# Reshaping a nanobody against a Bacteroidales HNH endonuclease

The surface this nanobody covers on its target, an HNH endonuclease from Bacteroidales, is a patch of strands bordered by loops. The target's first few residues run through it, offering methionine, alanine and aromatic rings. A neighbouring loop adds glutamate, tyrosine and tryptophan, and an arginine reaches in from near the end of the chain.

Target sequence: MAYFIKNLQEGSRPAPIGYSSWIDYWERKTGRNAPKCHKTGCYEFATDGAHVQLEYGWDEWYIVPLCHKCNMQRGQSFVVEGPLVPVNPNNSIRW

Starting nanobody: QVQLQESGGGLVQAGGSLRLSCKASGIIFRNHDFTWYRQAPGKERELVALINVGSSTFTVDSVKGRFTISRDNVQNTVYLEMNNLKPEDTAVYYCNAVDVRTLEDYWGQGTQVTVSS

The predicted pose of the binder on its target:
């Protein structure tokens, strides 16, 4: 599914213990590989486990794989393909 | 009970125009992002256009300049204006609503668009 997100720069937060990166976290939670950036229309390699929120949504944070260039579009809103993996493990993955 | 009802599909000649409607009930309309997807026979469902709560829009490159998504928060309706239709636009078009707070989503039943050459 596609989601309109806002790319807010969250401060550096290490991935949870047992994960080597936020991309590793995303891949293990979804059971999927993240070879490319999830921004719609981008075909670059995914390098960043970006922290995002839905535009006009609540303060819930999600992880989505992005290339570095797309992740540097800070304070911008754009469309990504799911899944969105919640940072809070009590919340559901949004596929 | 949430319902999304698509309408406005049909048979049209290439180069023609159609306007799809998605009427929503049972939701707080202004809290939802709306997306048009389409699915052609033997293909996976694909994104066409999205409009968010703030009325910002996204349209995929294959239909950019030809299709326009819009919303009417008074009539609780989302539109897809389709111009310069091509045979490759032939598909069932689906409306999807996402509550931006909960991420719950809802689907319409779809409306057939058939573009003849």
């Amino acid at each position: 599914m596609a989601y309109f997100i806002k790319n807010l720069q969250e401060g550096s937060r290490p991935a949870p213990i047992g994960y080597s990166s936020w991309i590793d976290y995303w891949e293990r939670k979804t059971g999927r590989n993240a070879p490319k950036c999830h921004k719609t229309g981008c075909y670059e390699f995914a390098t960043d486990g970006a922290h995002v929120q839905l535009e006009y949504g609540w303060d819930e944070w999600y992880i989505v794989p992005l290339c570095h260039k797309c992740n540097m579009q800070r304070g911008q809103s754009f469309v990504v393909e799911g899944p969105l993996v919640p940072v809070n493990p009590n919340n559901s993955i949004r596929w | 009970q949430v319902q999304l009802q698509e309408s406005g599909g049909g048979l049209v000649q290439a180069g023609g125009s159609l306007r799809l409607s998605c009427k929503a009930s049972g939701i707080i309309f202004r809290n939802h992002d709306f997306t048009w997807y389409r699915q052609a026979p033997g293909k996976e469902r694909e994104l066409v256009a999205l409009i968010n709560v703030g009325s910002s829009t996204f349209t995929v490159d294959s239909v950019k300049g030809r299709f326009t998504i819009s919303r009417d928060n008074v009539q609780n309706t989302v539109y897809l204006e389709m111009n310069n239709l091509k045979p490759e636009d032939t598909a069932v078009y689906y409306c999807n609503a996402v509550d931006v707070r909960t991420l719950e989503d809802y689907w319409g039943q779809g409306t057939q668009v058939t573009v003849s050459s």

Residues are numbered sequentially along each chain, without an antibody numbering scheme. Every structure here is predicted and every binding outcome is inferred from those predictions; nothing is measured.

At the start, the binder's CDR2 region covers target A2, Y3 and F4, along with T40, E55, Y56 and V79. Its CDR3 loop reaches target M1, L54, Y56 to W58, Y62 and R94, while framework residues meet target M1 and A2. Each step makes replacements in the baseline, the best design so far, and is compared with it.

## Step 1: N52M/E104L

With N52M/E104L, the nanobody is predicted to bind far more loosely. Binder N52, in CDR2, rests against target F4 and Y56 and hydrogen bonds to E55, whereas binder E104, in CDR3, only grazes target R94. The variant has no reliable placement. Methionine cannot replace the amide's hydrogen bond, a plausible cost, but the effects of the two replacements cannot be separated. Neither is kept.

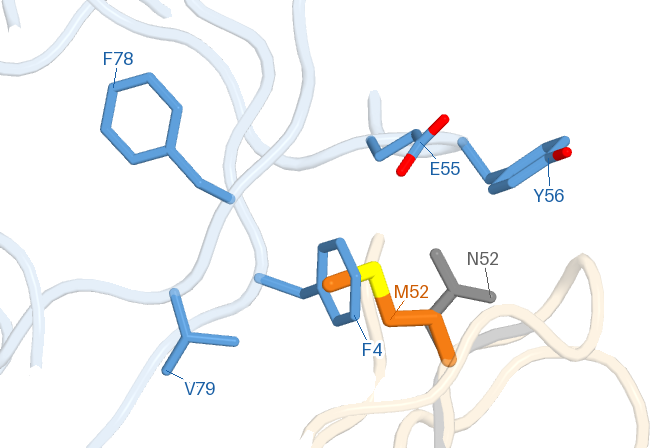
N52M is laid onto the earlier pose, with the old side chain gray, the new one orange, and target F4, E55, Y56, F78 and V79 blue. Dashes in these pictures mark polar contacts in a single prediction; the text counts only contacts that most of the models share.

## Step 2: G54L/L103F

The prediction places G54L/L103F far below the baseline. Binder G54, in CDR2, brushes target Y56, and binder L103, in CDR3, nestles among target L54, Y62 and R94. Both replacements add bulk, so crowding is possible, though there is no dependable complex in which to check. The starting design stays.

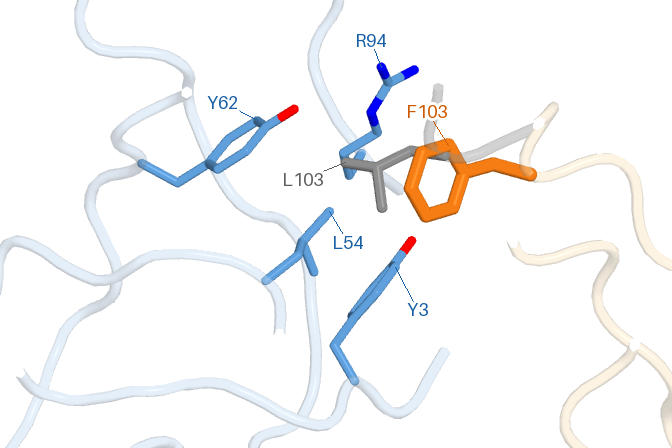
L103F is shown with target Y3, L54, Y62 and R94.

## Step 3: L50D/G54A

Trying L50D/G54A makes modelled binding drop sharply. Binder L50, in CDR2, lies against target A2, Y3 and F4. Aspartate would put a charge on this greasy patch, which is usually costly, while alanine restricts the backbone at binder position 54. Either could explain why the variant finds no convincing fit, and both are discarded.

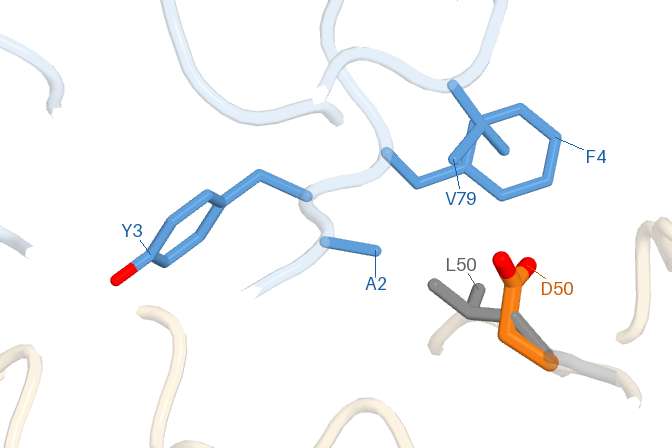
L50D is laid onto the earlier pose beside target A2, Y3, F4 and V79.

## Step 4: S56R/D105Y

In this model, S56R/D105Y appears to leave the nanobody better at binding. Binder S56, in CDR2, touches target F4. Arginine keeps that contact, and its long, positively charged side chain adds a salt bridge to target E55 and a hydrogen bond to target S77.

In CDR3, binder Y105 lies against target M1 as the aspartate does, though a ring may suit methionine better. The salt bridge is an appealing explanation, but neither replacement is tested alone. Both enter the baseline.

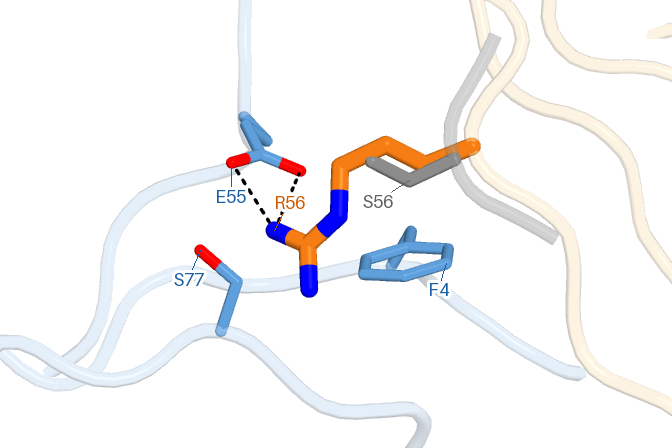
S56R is shown with target F4, E55 and S77.

## Step 5: T57I

Per the model, T57I probably leaves recognition of the target about the same. This CDR2 position only skims target F4 with either side chain, so a greasier residue seems to have little to grip. Binder V98 picks up a contact with target Y3 without evident benefit, and the baseline keeps its threonine.

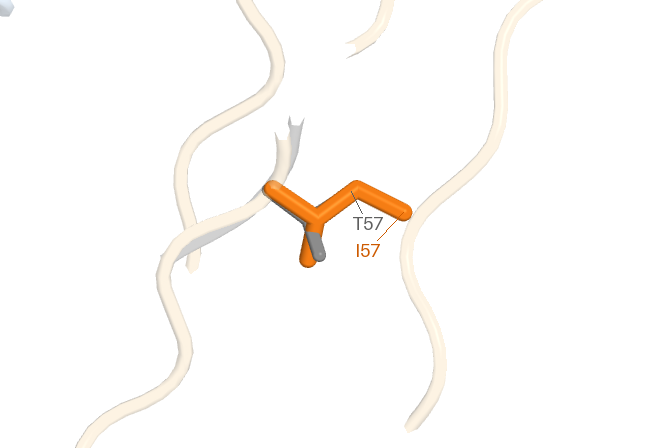
T57I is shown with no target residue close enough to draw.

## Step 6: R101E/L103I

With R101E/L103I, the predicted hold on the target is far looser. In the baseline's CDR3, R101 leans on target W58, and L103 on target L54, Y62 and R94. The variant cannot be placed with confidence. Arginine generally suits a tryptophan face better than glutamate does, and isoleucine branches closer to the backbone than leucine, so charge or shape could be responsible. Neither is retained.

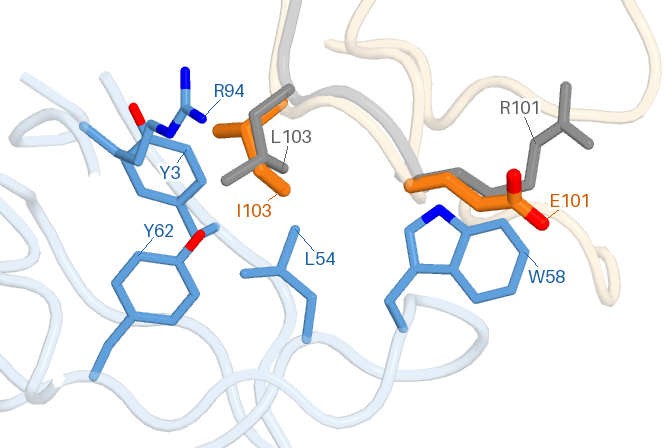
R101E/L103I is laid onto the earlier pose near target Y3, L54, W58, Y62 and R94.

## Step 7: D33S

Computed binding puts D33S far below the baseline. Binder D33, in CDR1, only grazes target F4. Serine makes no consistent contact, and binder V100 loses touch with target G57. These small changes do not explain so large a fall. The aspartate, which stays, may help organize the binder's own loops.

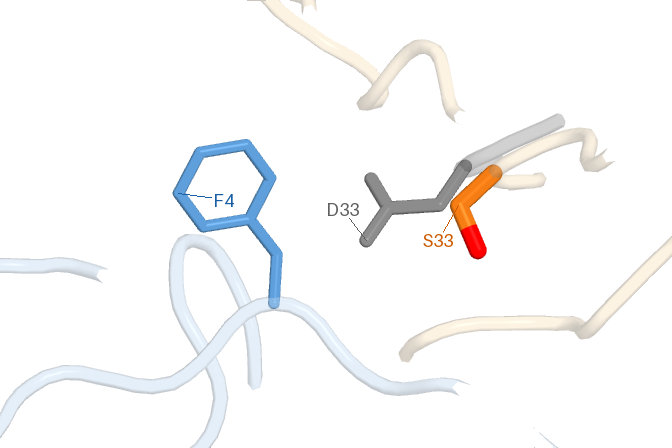
D33S is shown beside target F4.

## Step 8: N52W/Y105N

When N52W/Y105N is tried, binding falls steeply, per the model. No trustworthy complex emerges. Tryptophan is much larger than the binder asparagine that fits among target F4, E55 and Y56, and may disrupt its hydrogen bond. Y105N also takes a ring away from target M1. Either might matter, and the baseline is unchanged.

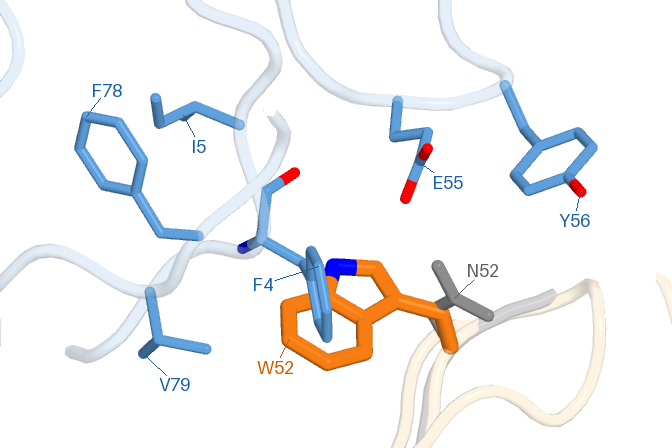
N52W is laid onto the earlier pose among target F4, I5, E55, Y56, F78 and V79.

## Step 9: F58V/T102M

In this model, F58V/T102M appears to leave binding no better or worse. Binder F58, in CDR2, covers target T40 and V79, while valine meets target F4 and V79. In CDR3, methionine gives up the threonine's glancing contact with target W58 and R94.

Elsewhere, binder R101 gains contacts with target Y56 and G57, and the backbone of binder L103 hydrogen bonds to target R94. Binder N52, R56 and L103 lose their respective contacts with target Y56, S77 and L54. The gains and losses may cancel, and the pair is not adopted.

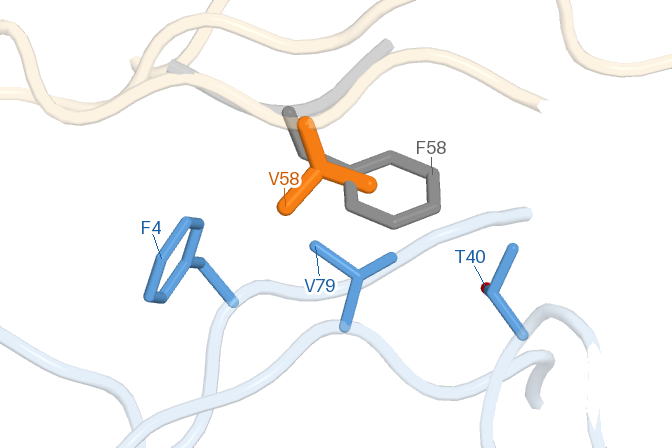
F58V is shown with target F4, T40 and V79.

## Step 10: L50F/Y105G

Per the model, L50F/Y105G probably impairs recognition. Binder L50 now touches target A2, F4 and V79, and phenylalanine loses A2 from that set. Binder G105, lacking a side chain, hardly reaches target M1.

Target E55 loses both its hydrogen bond to binder N52 and its salt bridge to binder R56, and binder L47 leaves target A2. New hydrogen bonds, from binder D33 to target Y56 and binder Y37 to target E81, apparently do not compensate. The baseline stands.

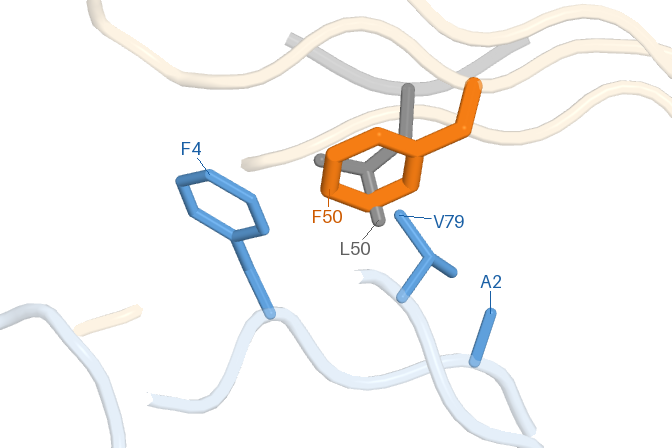
L50F is shown with target A2, F4 and V79.

## Step 11: F58P/R101Y

Carrying F58P/R101Y, the nanobody is expected to bind far more loosely. Its position on the target becomes uncertain. Proline removes the ring covering target T40 and V79, but valine is tolerated here in step 9, so backbone distortion is a likelier concern than ring loss. Tyrosine also removes the positive charge beside target W58. Both are dropped.

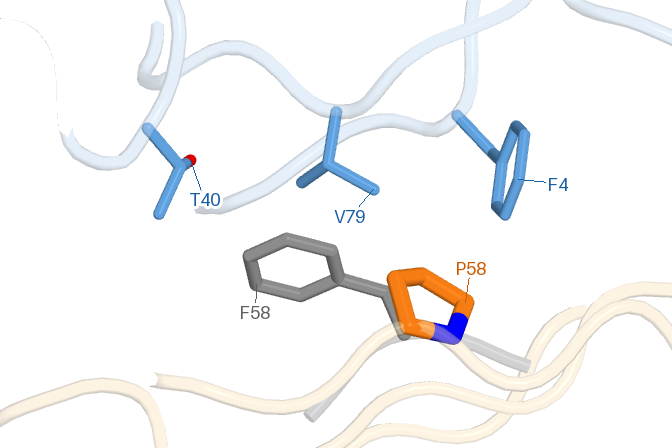
F58P is laid onto the earlier pose beside target F4, T40 and V79.

## Step 12: L50A/N52L

The prediction ranks L50A/N52L far beneath the baseline. Alanine would cover less of target A2, F4 and V79. Leucine is close to asparagine in size, but its side chain cannot hydrogen bond to target E55. With no credible placement for the variant, these remain inferences, and neither replacement goes forward.

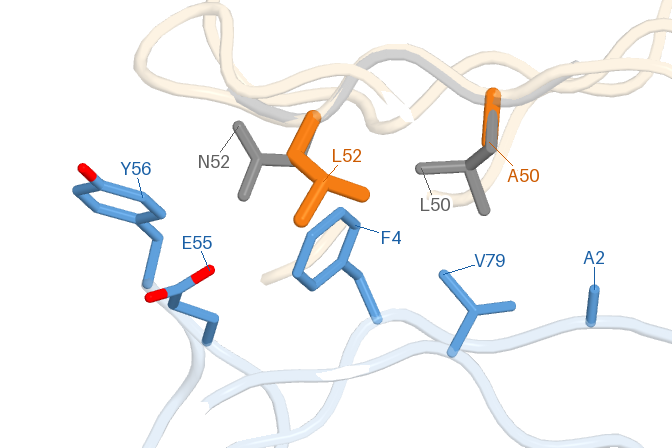
L50A/N52L is laid onto the earlier pose with target A2, F4, E55, Y56 and V79.

## Step 13: F58D/V100L

Trying F58D/V100L sends modelled binding sharply down. Aspartate would bring a charge next to target T40 and V79. Binder V100, in CDR3, lies against target Y56 and G57, where the longer leucine may not fit. The complex is too uncertain to tell these explanations apart, and the baseline remains.

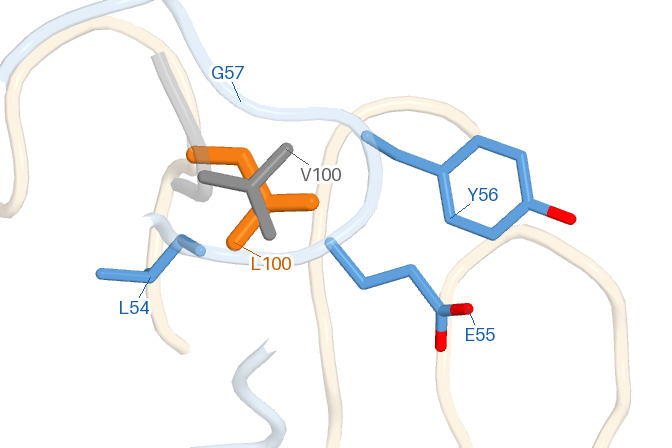
V100L is laid onto the earlier pose beside target L54, E55, Y56 and G57.

## Step 14: V98I

In this model, V98I appears to make the nanobody a better binder. Valine at this CDR3 position has no consistent contact, whereas isoleucine reaches target M1 and Y3. Its extra carbon plausibly fills a nonpolar gap while preserving valine's branching near the backbone. Made alone, this replacement earns the credit and joins the baseline.

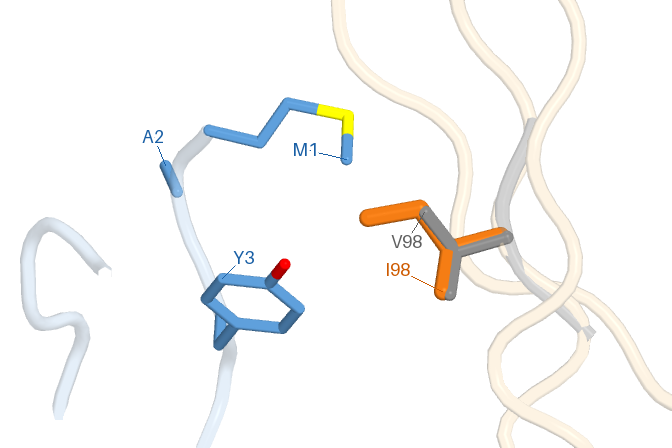
V98I is shown with target M1, A2 and Y3.

## Step 15: G54P/T57I

The model suggests that G54P/T57I probably weakens recognition. Binder P54 sits more fully against target Y56 than glycine does, but binder N52 loses its contact with that ring. Binder I57 again only skims target F4. Since T57I alone is neutral on an earlier baseline, suspicion falls on proline, perhaps because this turn needs glycine's flexibility. Neither is kept.

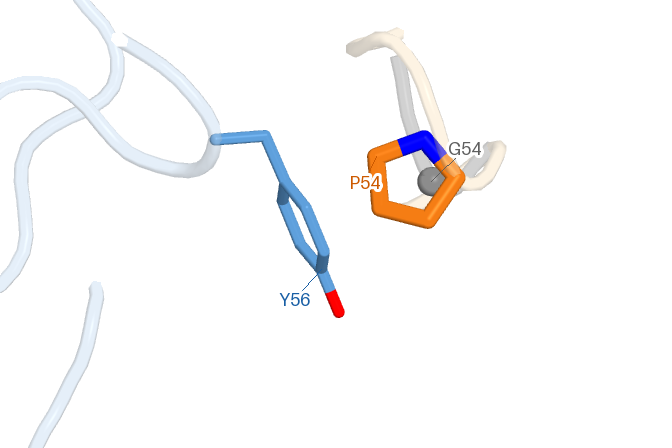
G54P is shown beside target Y56.

## Step 16: N31R/T102A

With N31R/T102A, the nanobody is predicted to bind more tightly. Binder position 31, in CDR1, makes no lasting contact before or after, and binder A102 keeps the threonine's backbone hydrogen bond to target R94.

The changes appear next door. Binder R101 gains a hydrogen bond to the backbone of target Y56, contact with target G57 and a backbone hydrogen bond to target W58, while binder L103 leaves target L54. CDR3 may be settling differently, though neither replacement can be credited alone. Both are carried forward.

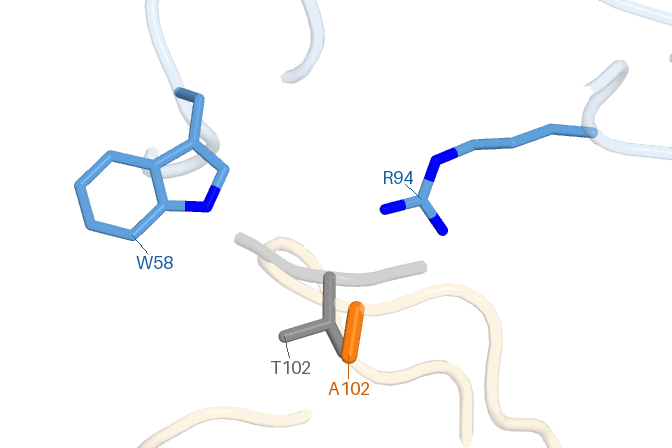
T102A is shown with target W58 and R94.

## The resulting design: N31R/S56R/V98I/T102A/D105Y

The best design combines steps 4, 14 and 16. It is predicted to bind far better than the starting nanobody, with a confidently modelled interface.

Final sequence: QVQLQESGGGLVQAGGSLRLSCKASGIIFRRHDFTWYRQAPGKERELVALINVGSRTFTVDSVKGRFTISRDNVQNTVYLEMNNLKPEDTAVYYCNAIDVRALEYYWGQGTQVTVSS

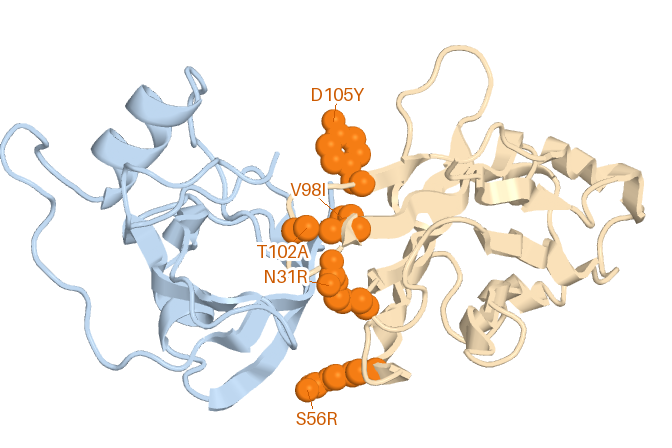
The whole final complex shows the target in pale blue and the binder in pale orange, with side chains that differ from the start as orange spheres.

## What this target wants from a binder

The predictions favor nonpolar cover for the start of the target chain: binder L50 on target A2 and F4, binder I98 on target M1 and Y3, and binder Y105 and W107 around target M1. Near target V79, binder position 58 appears to accept either phenylalanine or valine.

At target E55, they favor polar partners, with a compact hydrogen bond donor at binder N52 and a long, positive side chain at binder R56. Along target Y56 to W58 and R94, they favor binder V100, R101, a small residue at 102 and L103, with much of the hydrogen bonding coming from the backbone.

The clearest predicted liability is binder D33S, despite that position's slight contact with the target. Paired replacements give less certain warnings about other binder positions: avoid hydrophobic residues at 52, acids at 50, 58 or 101, proline at 58, giving up glycine at 54, and reshaping L50, V100 or L103.